The target is the bacterial CRISPR type III-B/RAMP module-associated protein Cmr5.

Target sequence: MPTTSLDQQRAAYAWQCVQGCSGDYTNLAKAAPALIMNNGLMQALAFYQSKSKPHHLALNKHLREWLKTRFPKQFAGGNYAEVMQGLFGCEDPHFYPQATDETLALLRWIRQFAAANS

Starting antibody Fv, numbered sequentially along each chain: VH: QVQLKQSGPGLVQPGGSLSITCTVSGFSLTDYFVHWVRQSPGKGLEWLGVIYDTGSTNYNTPFTSRLSINKDNSKSQVFFKMNSLQSNDTAIYYCARDPYLPLKDKQYWGQGTLVTVSA VL: DIQMTQSPVILSVSPGERVSFSCRASQSVMFFVHWYQQRTNGSPRLLIKYASVLESGIPSRFSGSGSGTDFTLSINSVESEDIADYYCQQILSNPRTFGAGTKLELK

This is the structural model for those sequences.
């Protein structure tokens, strides 16, 4: 058995993300998969950035930092501008679907752990 | 480079209060959690509580009535206060930084503060 | 609270031997277990995170395994600098409880 699977890595990170989280964060995380599936990953990140409430910024940061960790060569860094530029400017047509699927996989853990923690 | 420096050792009379300041450098308290753990001959290593990046806290149940953890993000300081100490509270008290990115960040510990409770 | 039971209390080994430390949780903690080393007069040092992930800067002779309730820390070839106390901690549930420790000695 490998020492850690990718899904275990998602779970460890998600557990850390939800520690001390608010009910507003939990509700936002519940809605996030639908927003991403219906509007796209970039539009979801842009929406959270524009709202500026602490829980929007927290979830945005949690998703961006995971994307940088998972795809380190696709992003110059983990801040909002760097992640958006990597998503927008990627030449590999498989990358954006992969990044979207990865974000949804992480959100499955974030949602479960945030609900259990509230 | 990441450091957690704790205020020096304490001698506390029974019924007294303990205050420890954990001064951090090399990271921001708005990005990381700080945990408090003590180590005693009778109980070994014992988790006491945590202050989250947001400033909210979670305390180990036996300590909720007498433990208070606060921080000042601008001064990079975490404040640990415990009231009503008794002899079985004699221990080395540690602050420790939890990793924010579990796969990339390291855990760091303060040097410890020896607290002795005696008449 | 979840109890973490470590065994044995003391391990005595010769340099170069393989050694294993046992930790058992009173209920499932999935893979949410950390392992620590503590040398005389030192603070605890994280060795293994999430049951099996080697912390940055820790020698590759250390490894961890297990899930659920049974966890093992291993050193595949003990060196003199490994003389220390070793602790497990579950981190799934607050309070984040520790085991009582296993002391590693050289013969």
């Amino acid at each position: 058995m490998p020492t850690t699977s990718l899904d275990q890595q998602r779970a460890a990170y998600a557990w850390q993300c939800v520690q001390g989280c608010s009910g507003d964060y939990t509700n936002l995380a519940k809605a996030a998969p639908a927003l991403i599936m219906n509007n796209g990953l970039m539009q979801a990140l842009a929406f959270y950035q524009s709202k500026s409430k602490p829980h929007h910024l927290a979830l945005n940061k949690h998703l961006r930092e995971w994307l940088k960790t998972r795809f380190p060569k696709q992003f110059a860094g983990g801040n909002y501008a760097e992640v958006m530029q990597g998503l927008f400017g990627c030449e590999d047509p498989h990358f954006y679907p992969q990044a979207t699927d990865e974000t949804l996989a992480l959100l499955r853990w974030i949602r479960q752990f945030a609900a259990a923690n509230s | 480079q990441v450091q957690l420096k704790q205020s020096g050792p304490g001698l506390v009379q029974p019924g007294g209060s303990l205050s420890i300041t954990c001064t951090v450098s090399g990271f921001s308290l708005t990005d990381y959690f700080v945990h408090w753990v003590r180590q005693s001959p009778g109980k070994g290593l014992e988790w006491l509580g945590v202050i989250y990046d947001t400033g909210s806290t979670n305390y180990n149940t036996p300590f909720t009535s007498r433990l208070s953890i606060n921080k000042d993000n601008s001064k990079s300081q975490v404040f640990f206060k415990m009231n009503s100490l008794q002899s079985n509270d004699t221990a080395i008290y540690y602050c420790a930084r939890d990793p924010y990115l579990p796969l990339k960040d390291k855990q760091y510990w303060g040097q410890g503060t020896l607290v002795t409770v005696s008449a | 609270d979840i109890q973490m039971t470590q065994s044995p209390v003391i391990l005595s080994v010769s340099p170069g031997e393989r050694v294993s430390f046992s930790c058992r949780a009173s209920q499932s903690v999935m893979f949410f277990v950390h392992w620590y080393q503590q040398r005389t007069n030192g603070s605890p040092r994280l060795l293994i995170k999430y049951a099996s992930v080697l912390e940055s800067g820790i020698p590759s002779r250390f490894s961890g395994s297990g899930s659920g309730t049974d966890f093992t820390l291993s050193i595949n070839s003990v060196e003199s600098e490994d003389i220390a106390d070793y602790y497990c901690q579950q981190i799934l549930s607050n309070p984040r409880t520790f085991g009582a420790g296993t002391k590693l000695e050289l013969k």

All structures and binding outcomes described here were predicted by computation, and none was measured in an assay.

Heavy D31→E, in CDR-H1, left predicted binding essentially unchanged, and the starting design remained the template. The aspartate had formed a salt bridge with target K61, whereas the glutamate only grazed that lysine. It kept the negative charge, but its extra length brought no better pairing.

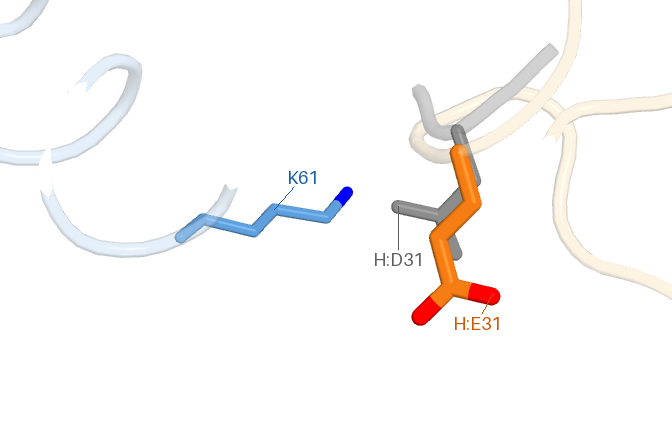
Heavy D31→E beside target K61, with the old side chain in gray, the new one in orange and target residues in blue. In every panel, a dashed line is a polar contact in that particular model; some don't hold up in repeat predictions, and the text doesn't count them.

With heavy Y100→W / light I91→L, the modelled interface improved, and this variant became the template. In CDR-H3, the tyrosine had hydrogen-bonded to target H62. The larger tryptophan lay against target Q16, C17 and H62 and hydrogen-bonded to E65. In CDR-L3, leucine kept the backbone hydrogen bond that isoleucine had made to target W15. The broader contact of the indole ring was a plausible source of the gain, though the two changes were not separated.

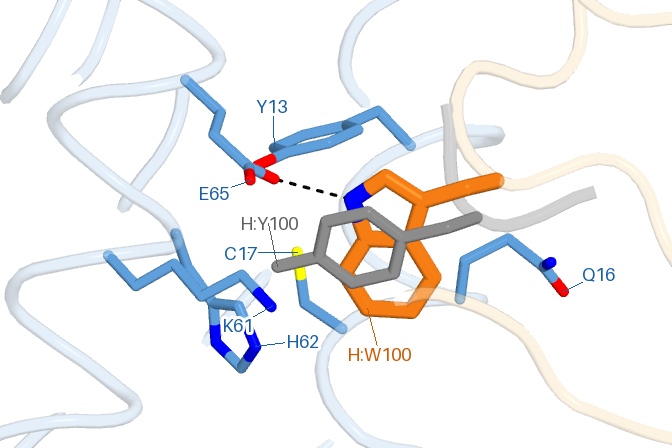
Heavy Y100→W with target Y13, Q16, C17, K61, H62 and E65.

Heavy W100→L / heavy K104→Y was predicted to impair binding and was dropped. Leucine touched only target E65, giving up the hydrogen bond to it and the contacts with Q16, C17 and H62. Further along CDR-H3, the new tyrosine kept the lysine's contact with target T69 and added a hydrogen bond to Q9. That addition may have been too little to offset the loss of a broad ring with a polar group at heavy 100.

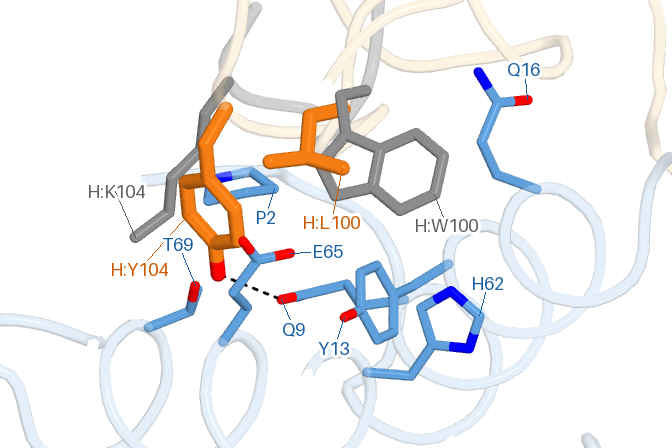
Heavy W100→L / heavy K104→Y with target Q9, Y13, Q16, H62, E65 and T69.

Light F31→W, in CDR-L1, was computed to be unfavorable, so phenylalanine stayed. Both rings rested on target Q8 and A11, and the contacts therefore did not explain the result. The bulkier indole found no new partner and may simply have fitted this stretch of helix less well.

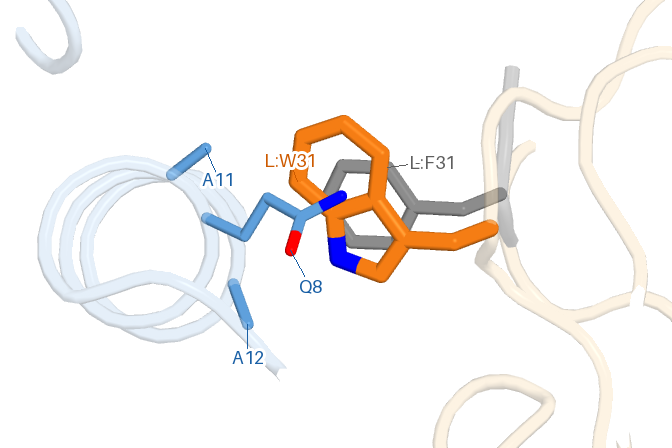
Light F31→W with target Q8, A11 and A12.

The modelled interface deteriorated sharply with light M30→K / light L91→F, and the template was kept. The CDR-L1 methionine had lain against target W109 and F113, while the charged lysine made only a glancing contact with F113. Phenylalanine at light 91 leaned on target W15 but lacked the backbone hydrogen bond, and neighboring light L92 lost its own contact with W15. Either a charge beside the aromatic patch or crowding around W15 could have been responsible.

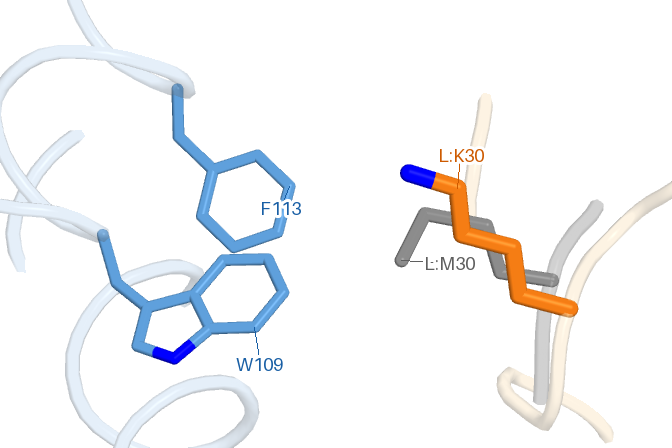
Light M30→K with target W109 and F113.

Light F32→V was predicted to impair binding severely and was not retained. This CDR-L1 phenylalanine had spanned target A12, W15 and F113, whereas valine made no lasting contact with the target. Light L92 also came away from W15. Valine is hydrophobic too, so the likely problem was reach: a short, branched side chain could not cover the nonpolar surface that the ring had covered.

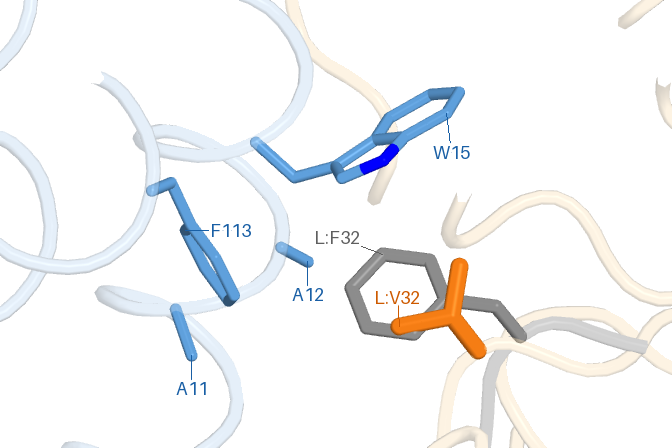
Light F32→V with target A11, A12, W15 and F113.

Heavy F33→H, in CDR-H1, was computed to be favorable and was carried forward. Phenylalanine had rested against target Q16 and Q19. Histidine kept the Q19 contact and hydrogen-bonded to both the side chain and the backbone of Q16. In CDR-H2, heavy T54 and S56 gained hydrogen bonds to the backbone of target G20, with T54 also nestling against it, while heavy W100 lost contact with target H62. A smaller ring with polar nitrogens appeared to suit this glutamine-lined surface, and may have let CDR-H2 settle closer.

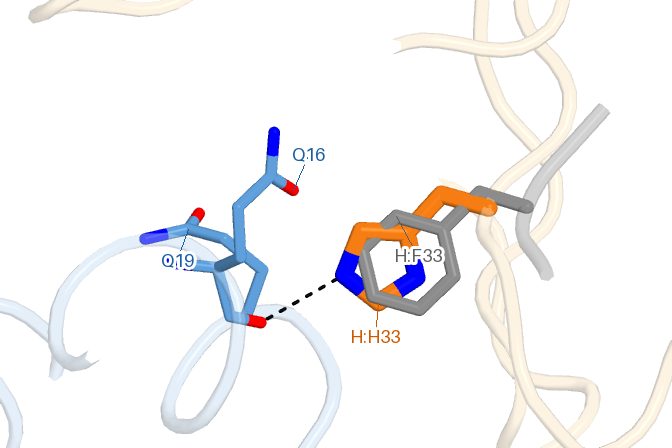
Heavy F33→H with target Q16 and Q19.

Heavy P102→D caused a large deterioration of the modelled interface, and proline was kept. The CDR-H3 proline had sat against target Q9, A12 and Y13 on one face of a helix. Aspartate left all of these and touched target T69 instead, and light M30 lost its contact with target F113. Proline offers a compact nonpolar surface and restrains the backbone, and the charged replacement probably sacrificed both advantages.

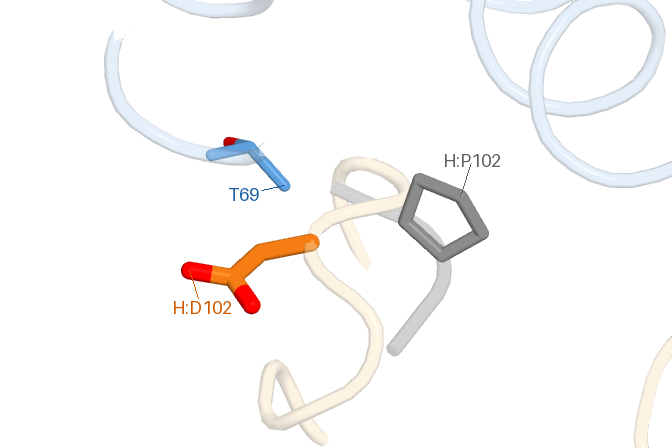
Heavy P102→D with target T69, the old binder laid onto the new pose.

Heavy D31→Y / heavy P102→G was computed to be unfavorable and was set aside. Tyrosine replaced the salt bridge to target K61 with a simple contact, although heavy D53 took up a salt bridge to that lysine. Glycine lost target Q9 and A12 and only brushed Y13. Heavy W100 lay more against target E65 and left C17, and light M30 left target F113. With K61 still paired, the missing proline ring seemed the likelier cause, but the changes were not isolated.

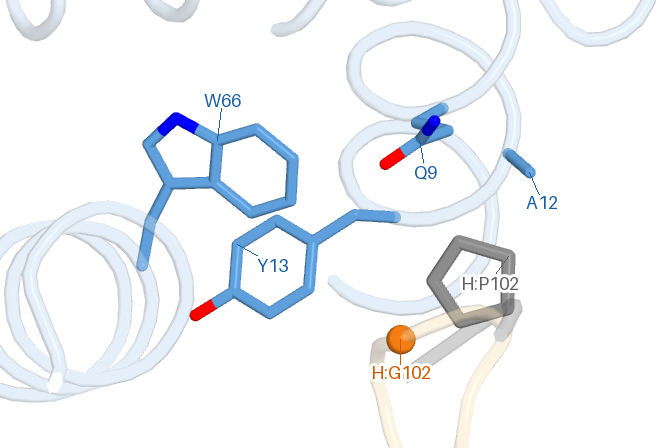
Heavy P102→G with target Q9, A12, Y13 and W66.

Heavy L101→F / light F31→Y was predicted to impair binding, so neither change was adopted. In CDR-H3, leucine had touched target Y13, and phenylalanine extended this to E65 and T69. The light-chain tyrosine stayed on target Q8 but lost A11. Its hydroxyl may have been poorly suited to the small nonpolar patch at that alanine. The wider contact at heavy 101 did not yield a net gain.

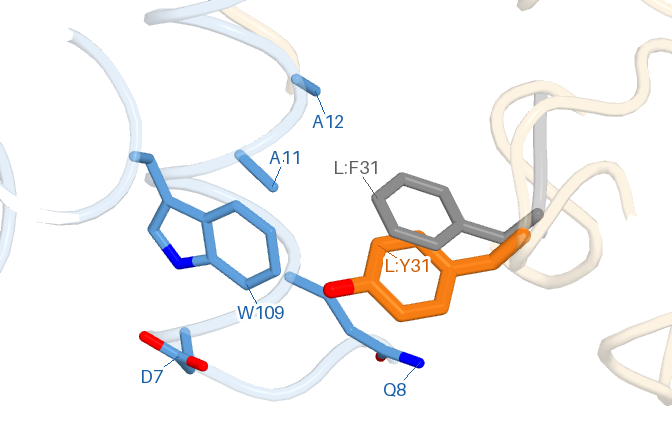
Light F31→Y with target D7, Q8, A11, A12 and W109.

For heavy Y52→I / light F32→L, the modelled interface deteriorated greatly, and the template stood. Isoleucine touched target Q19 and G20 as the CDR-H2 tyrosine had, but heavy T54 and S56 lost their hold on G20. Leucine at light 32 reached target W15 but no longer A12 or F113. New contacts from heavy D53 to target K61, heavy W100 to target H62 and light F31 to target A12 did not compensate. Both changes removed an aromatic ring, and both may have contributed.

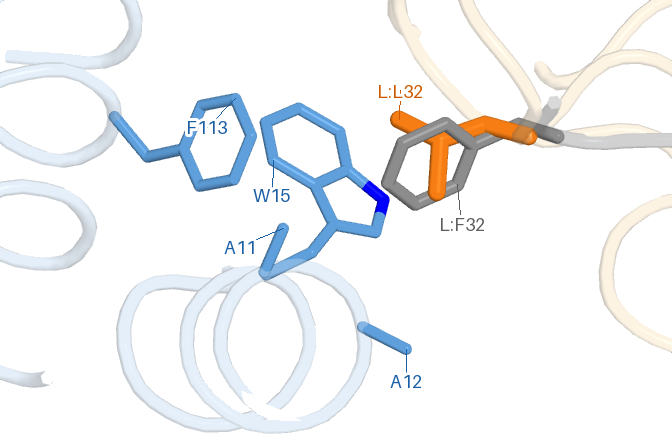
Light F32→L with target A11, A12, W15 and F113.

Heavy W100→P / heavy K104→L was computed to be strongly unfavorable and was discarded. Tryptophan had covered target Y13, Q16 and C17 and hydrogen-bonded to E65, whereas proline only skimmed Y13 and Q16. Leucine at heavy 104 hardly reached target T69. Heavy T54 and S56 loosened from target G20 and light M30 left target F113, although light F31 gained target A12. Proline lacks the reach and the hydrogen-bond donor of tryptophan, and may also have reshaped CDR-H3.

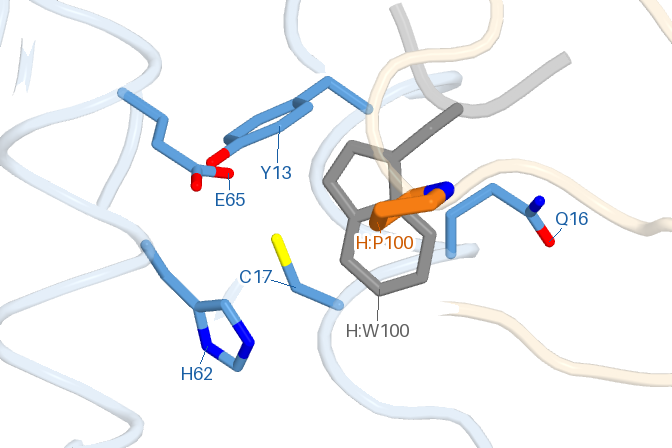
Heavy W100→P with target Y13, Q16, C17, H62 and E65.

Heavy P99→I / heavy W100→Y was predicted to improve binding and became the template. Isoleucine preserved the proline's backbone hydrogen bond to target Q16. The restored tyrosine covered target Y13, Q16 and C17, and in place of the bond to E65 it hydrogen-bonded to H62 and the Q16 backbone. It thus engaged more of the target than it had in the starting design, perhaps helped by its new neighbor, though neither change could be credited alone. The gain came despite light M30 leaving target W109 and F113 and light F32 leaving F113, which suggested that those contacts were dispensable.

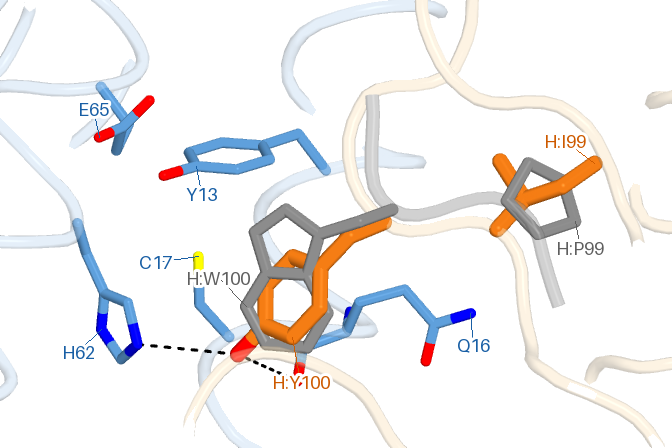
Heavy P99→I / heavy W100→Y with target Y13, Q16, C17, H62 and E65.

Heavy L101→F / light L91→I was computed to be about neutral, and the template was unchanged. Phenylalanine again added target E65 and T69 to the Y13 contact, while both residues at light 91 only grazed target W15. Heavy Y100 lost its bond to the target Q16 backbone, and heavy D31 came near the like-charged target E65, so gains and losses may have cancelled. The result also hinted that light F31→Y had been the costly partner in the earlier pairing, although the template differed.

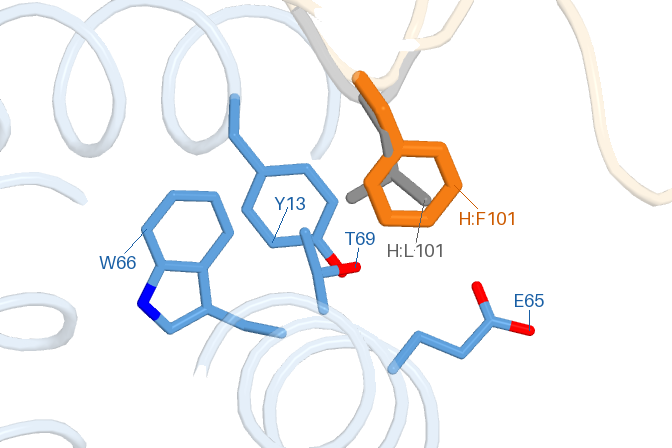
Heavy L101→F with target Y13, E65, W66 and T69.

Heavy S56→Q / heavy P102→H was predicted to impair binding greatly and was rejected. The longer glutamine lost the serine's hydrogen bond to the target G20 backbone. Histidine abandoned target Q9, A12 and Y13 and only brushed E65. Heavy T54 also lost target G20, and heavy H33 lost its bond to the target Q16 backbone. New contacts from light M30, F32 and Y50 to target W109, F113 and Q16, respectively, did not make up for this. The spread of differences suggested that the binder had shifted, though either change could have moved it.

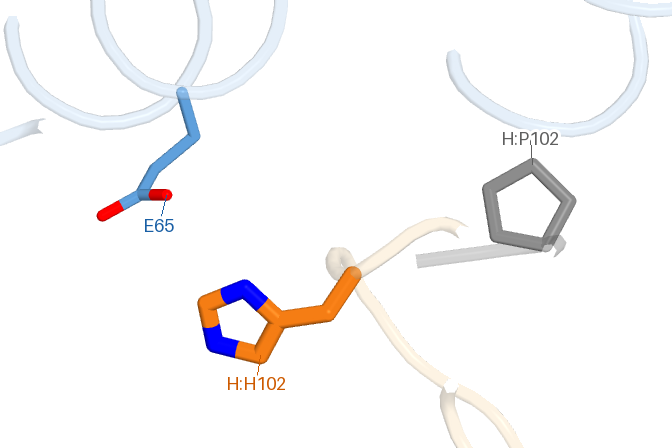
Heavy P102→H with target E65, the old binder laid onto the new pose.

The modelled interface deteriorated with heavy I99→L, so isoleucine stayed. Leucine lost the backbone hydrogen bond to target Q16 and scarcely met that residue. Heavy Y100 also lost its bond to the Q16 backbone, although it lay closer against target H62 and light M30 regained target W109. Since position 99 bonded through its main chain, the effect was probably conformational. Proline and β-branched isoleucine both restrict the backbone more than leucine does, and both had supported that bond.

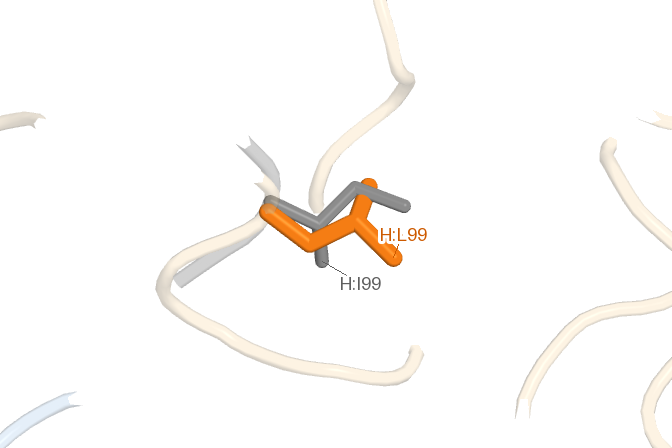
Heavy I99→L, with no target residue close enough to be drawn.

Heavy T54→Y / light F31→S was computed to be highly unfavorable and was not carried forward. Tyrosine spread over target G20, C21 and A58 but lost the threonine's hydrogen bond to the G20 backbone. Serine lost target A11 and hardly reached Q8. Heavy Y100 lost its hydrogen bonds to target Q16 and H62, and heavy P102 left target Y13, while heavy L101 gained target W66 and light Y50 bonded to target Q16. Extra bulk at one edge and a missing ring at the other may together have unseated CDR-H3.

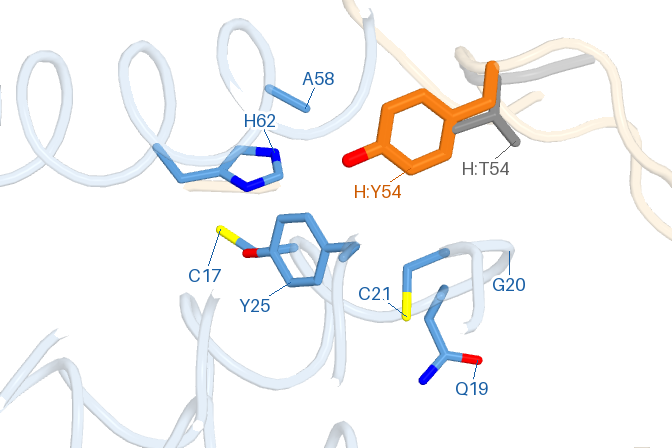
Heavy T54→Y with target C17, Q19, G20, C21, Y25, A58 and H62.

The best design was the template established by heavy P99→I / heavy W100→Y. It differed from the start by heavy F33→H / heavy P99→I / light I91→L, with heavy 100 back at tyrosine. Its predicted binding was far better than that of the starting design, and its interface was modelled with confidence.

Final design: VH: QVQLKQSGPGLVQPGGSLSITCTVSGFSLTDYHVHWVRQSPGKGLEWLGVIYDTGSTNYNTPFTSRLSINKDNSKSQVFFKMNSLQSNDTAIYYCARDIYLPLKDKQYWGQGTLVTVSA VL: DIQMTQSPVILSVSPGERVSFSCRASQSVMFFVHWYQQRTNGSPRLLIKYASVLESGIPSRFSGSGSGTDFTLSINSVESEDIADYYCQQLLSNPRTFGAGTKLELK

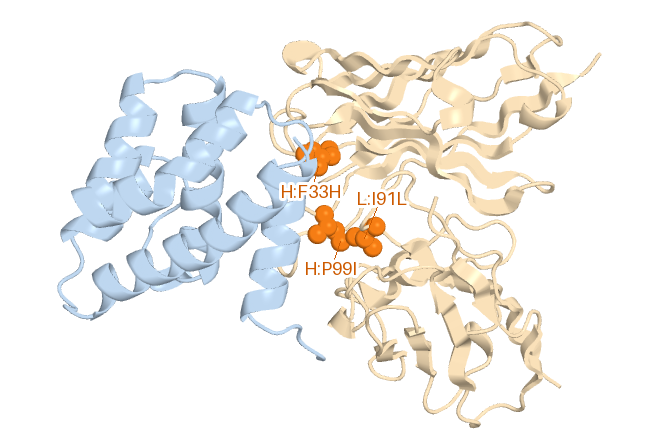
The final complex, with the target in pale blue, the binder in pale orange and the side chains that differ from the start as orange spheres.

The predictions favored a binder that covered the target helix from Q8 to Q16 with rings and met Q16 and the following loop with hydrogen bonds. Around target Q16, this meant histidine at heavy 33, aspartate at heavy 98, a backbone-restricting residue such as isoleucine at heavy 99, and an aromatic with a polar group at heavy 100, where tyrosine also reached target H62. At target Q19 and G20, the favored arrangement was heavy Y52 with the small hydroxyl side chains of heavy T54 and S56. Heavy D31 paired with target K61, and glutamate offered no advantage there. The helix face was best served by heavy P102 against target Q9, A12 and Y13, light F31 against Q8 and A11, and light F32 against A12 and W15.

On their own, aspartate at heavy 102, leucine at heavy 99, valine at light 32 and tryptophan at light 31 were all predicted to impair binding. Paired changes also argued, less directly, against any other replacement tried at heavy 102, light 31 or light 32, against non-aromatic residues at heavy 100, and against larger side chains at heavy 54 and 56. Overall, the predictions favored preserving the fit around target A12, W15, Q16 and G20 over adding bulk to reach more of the surface.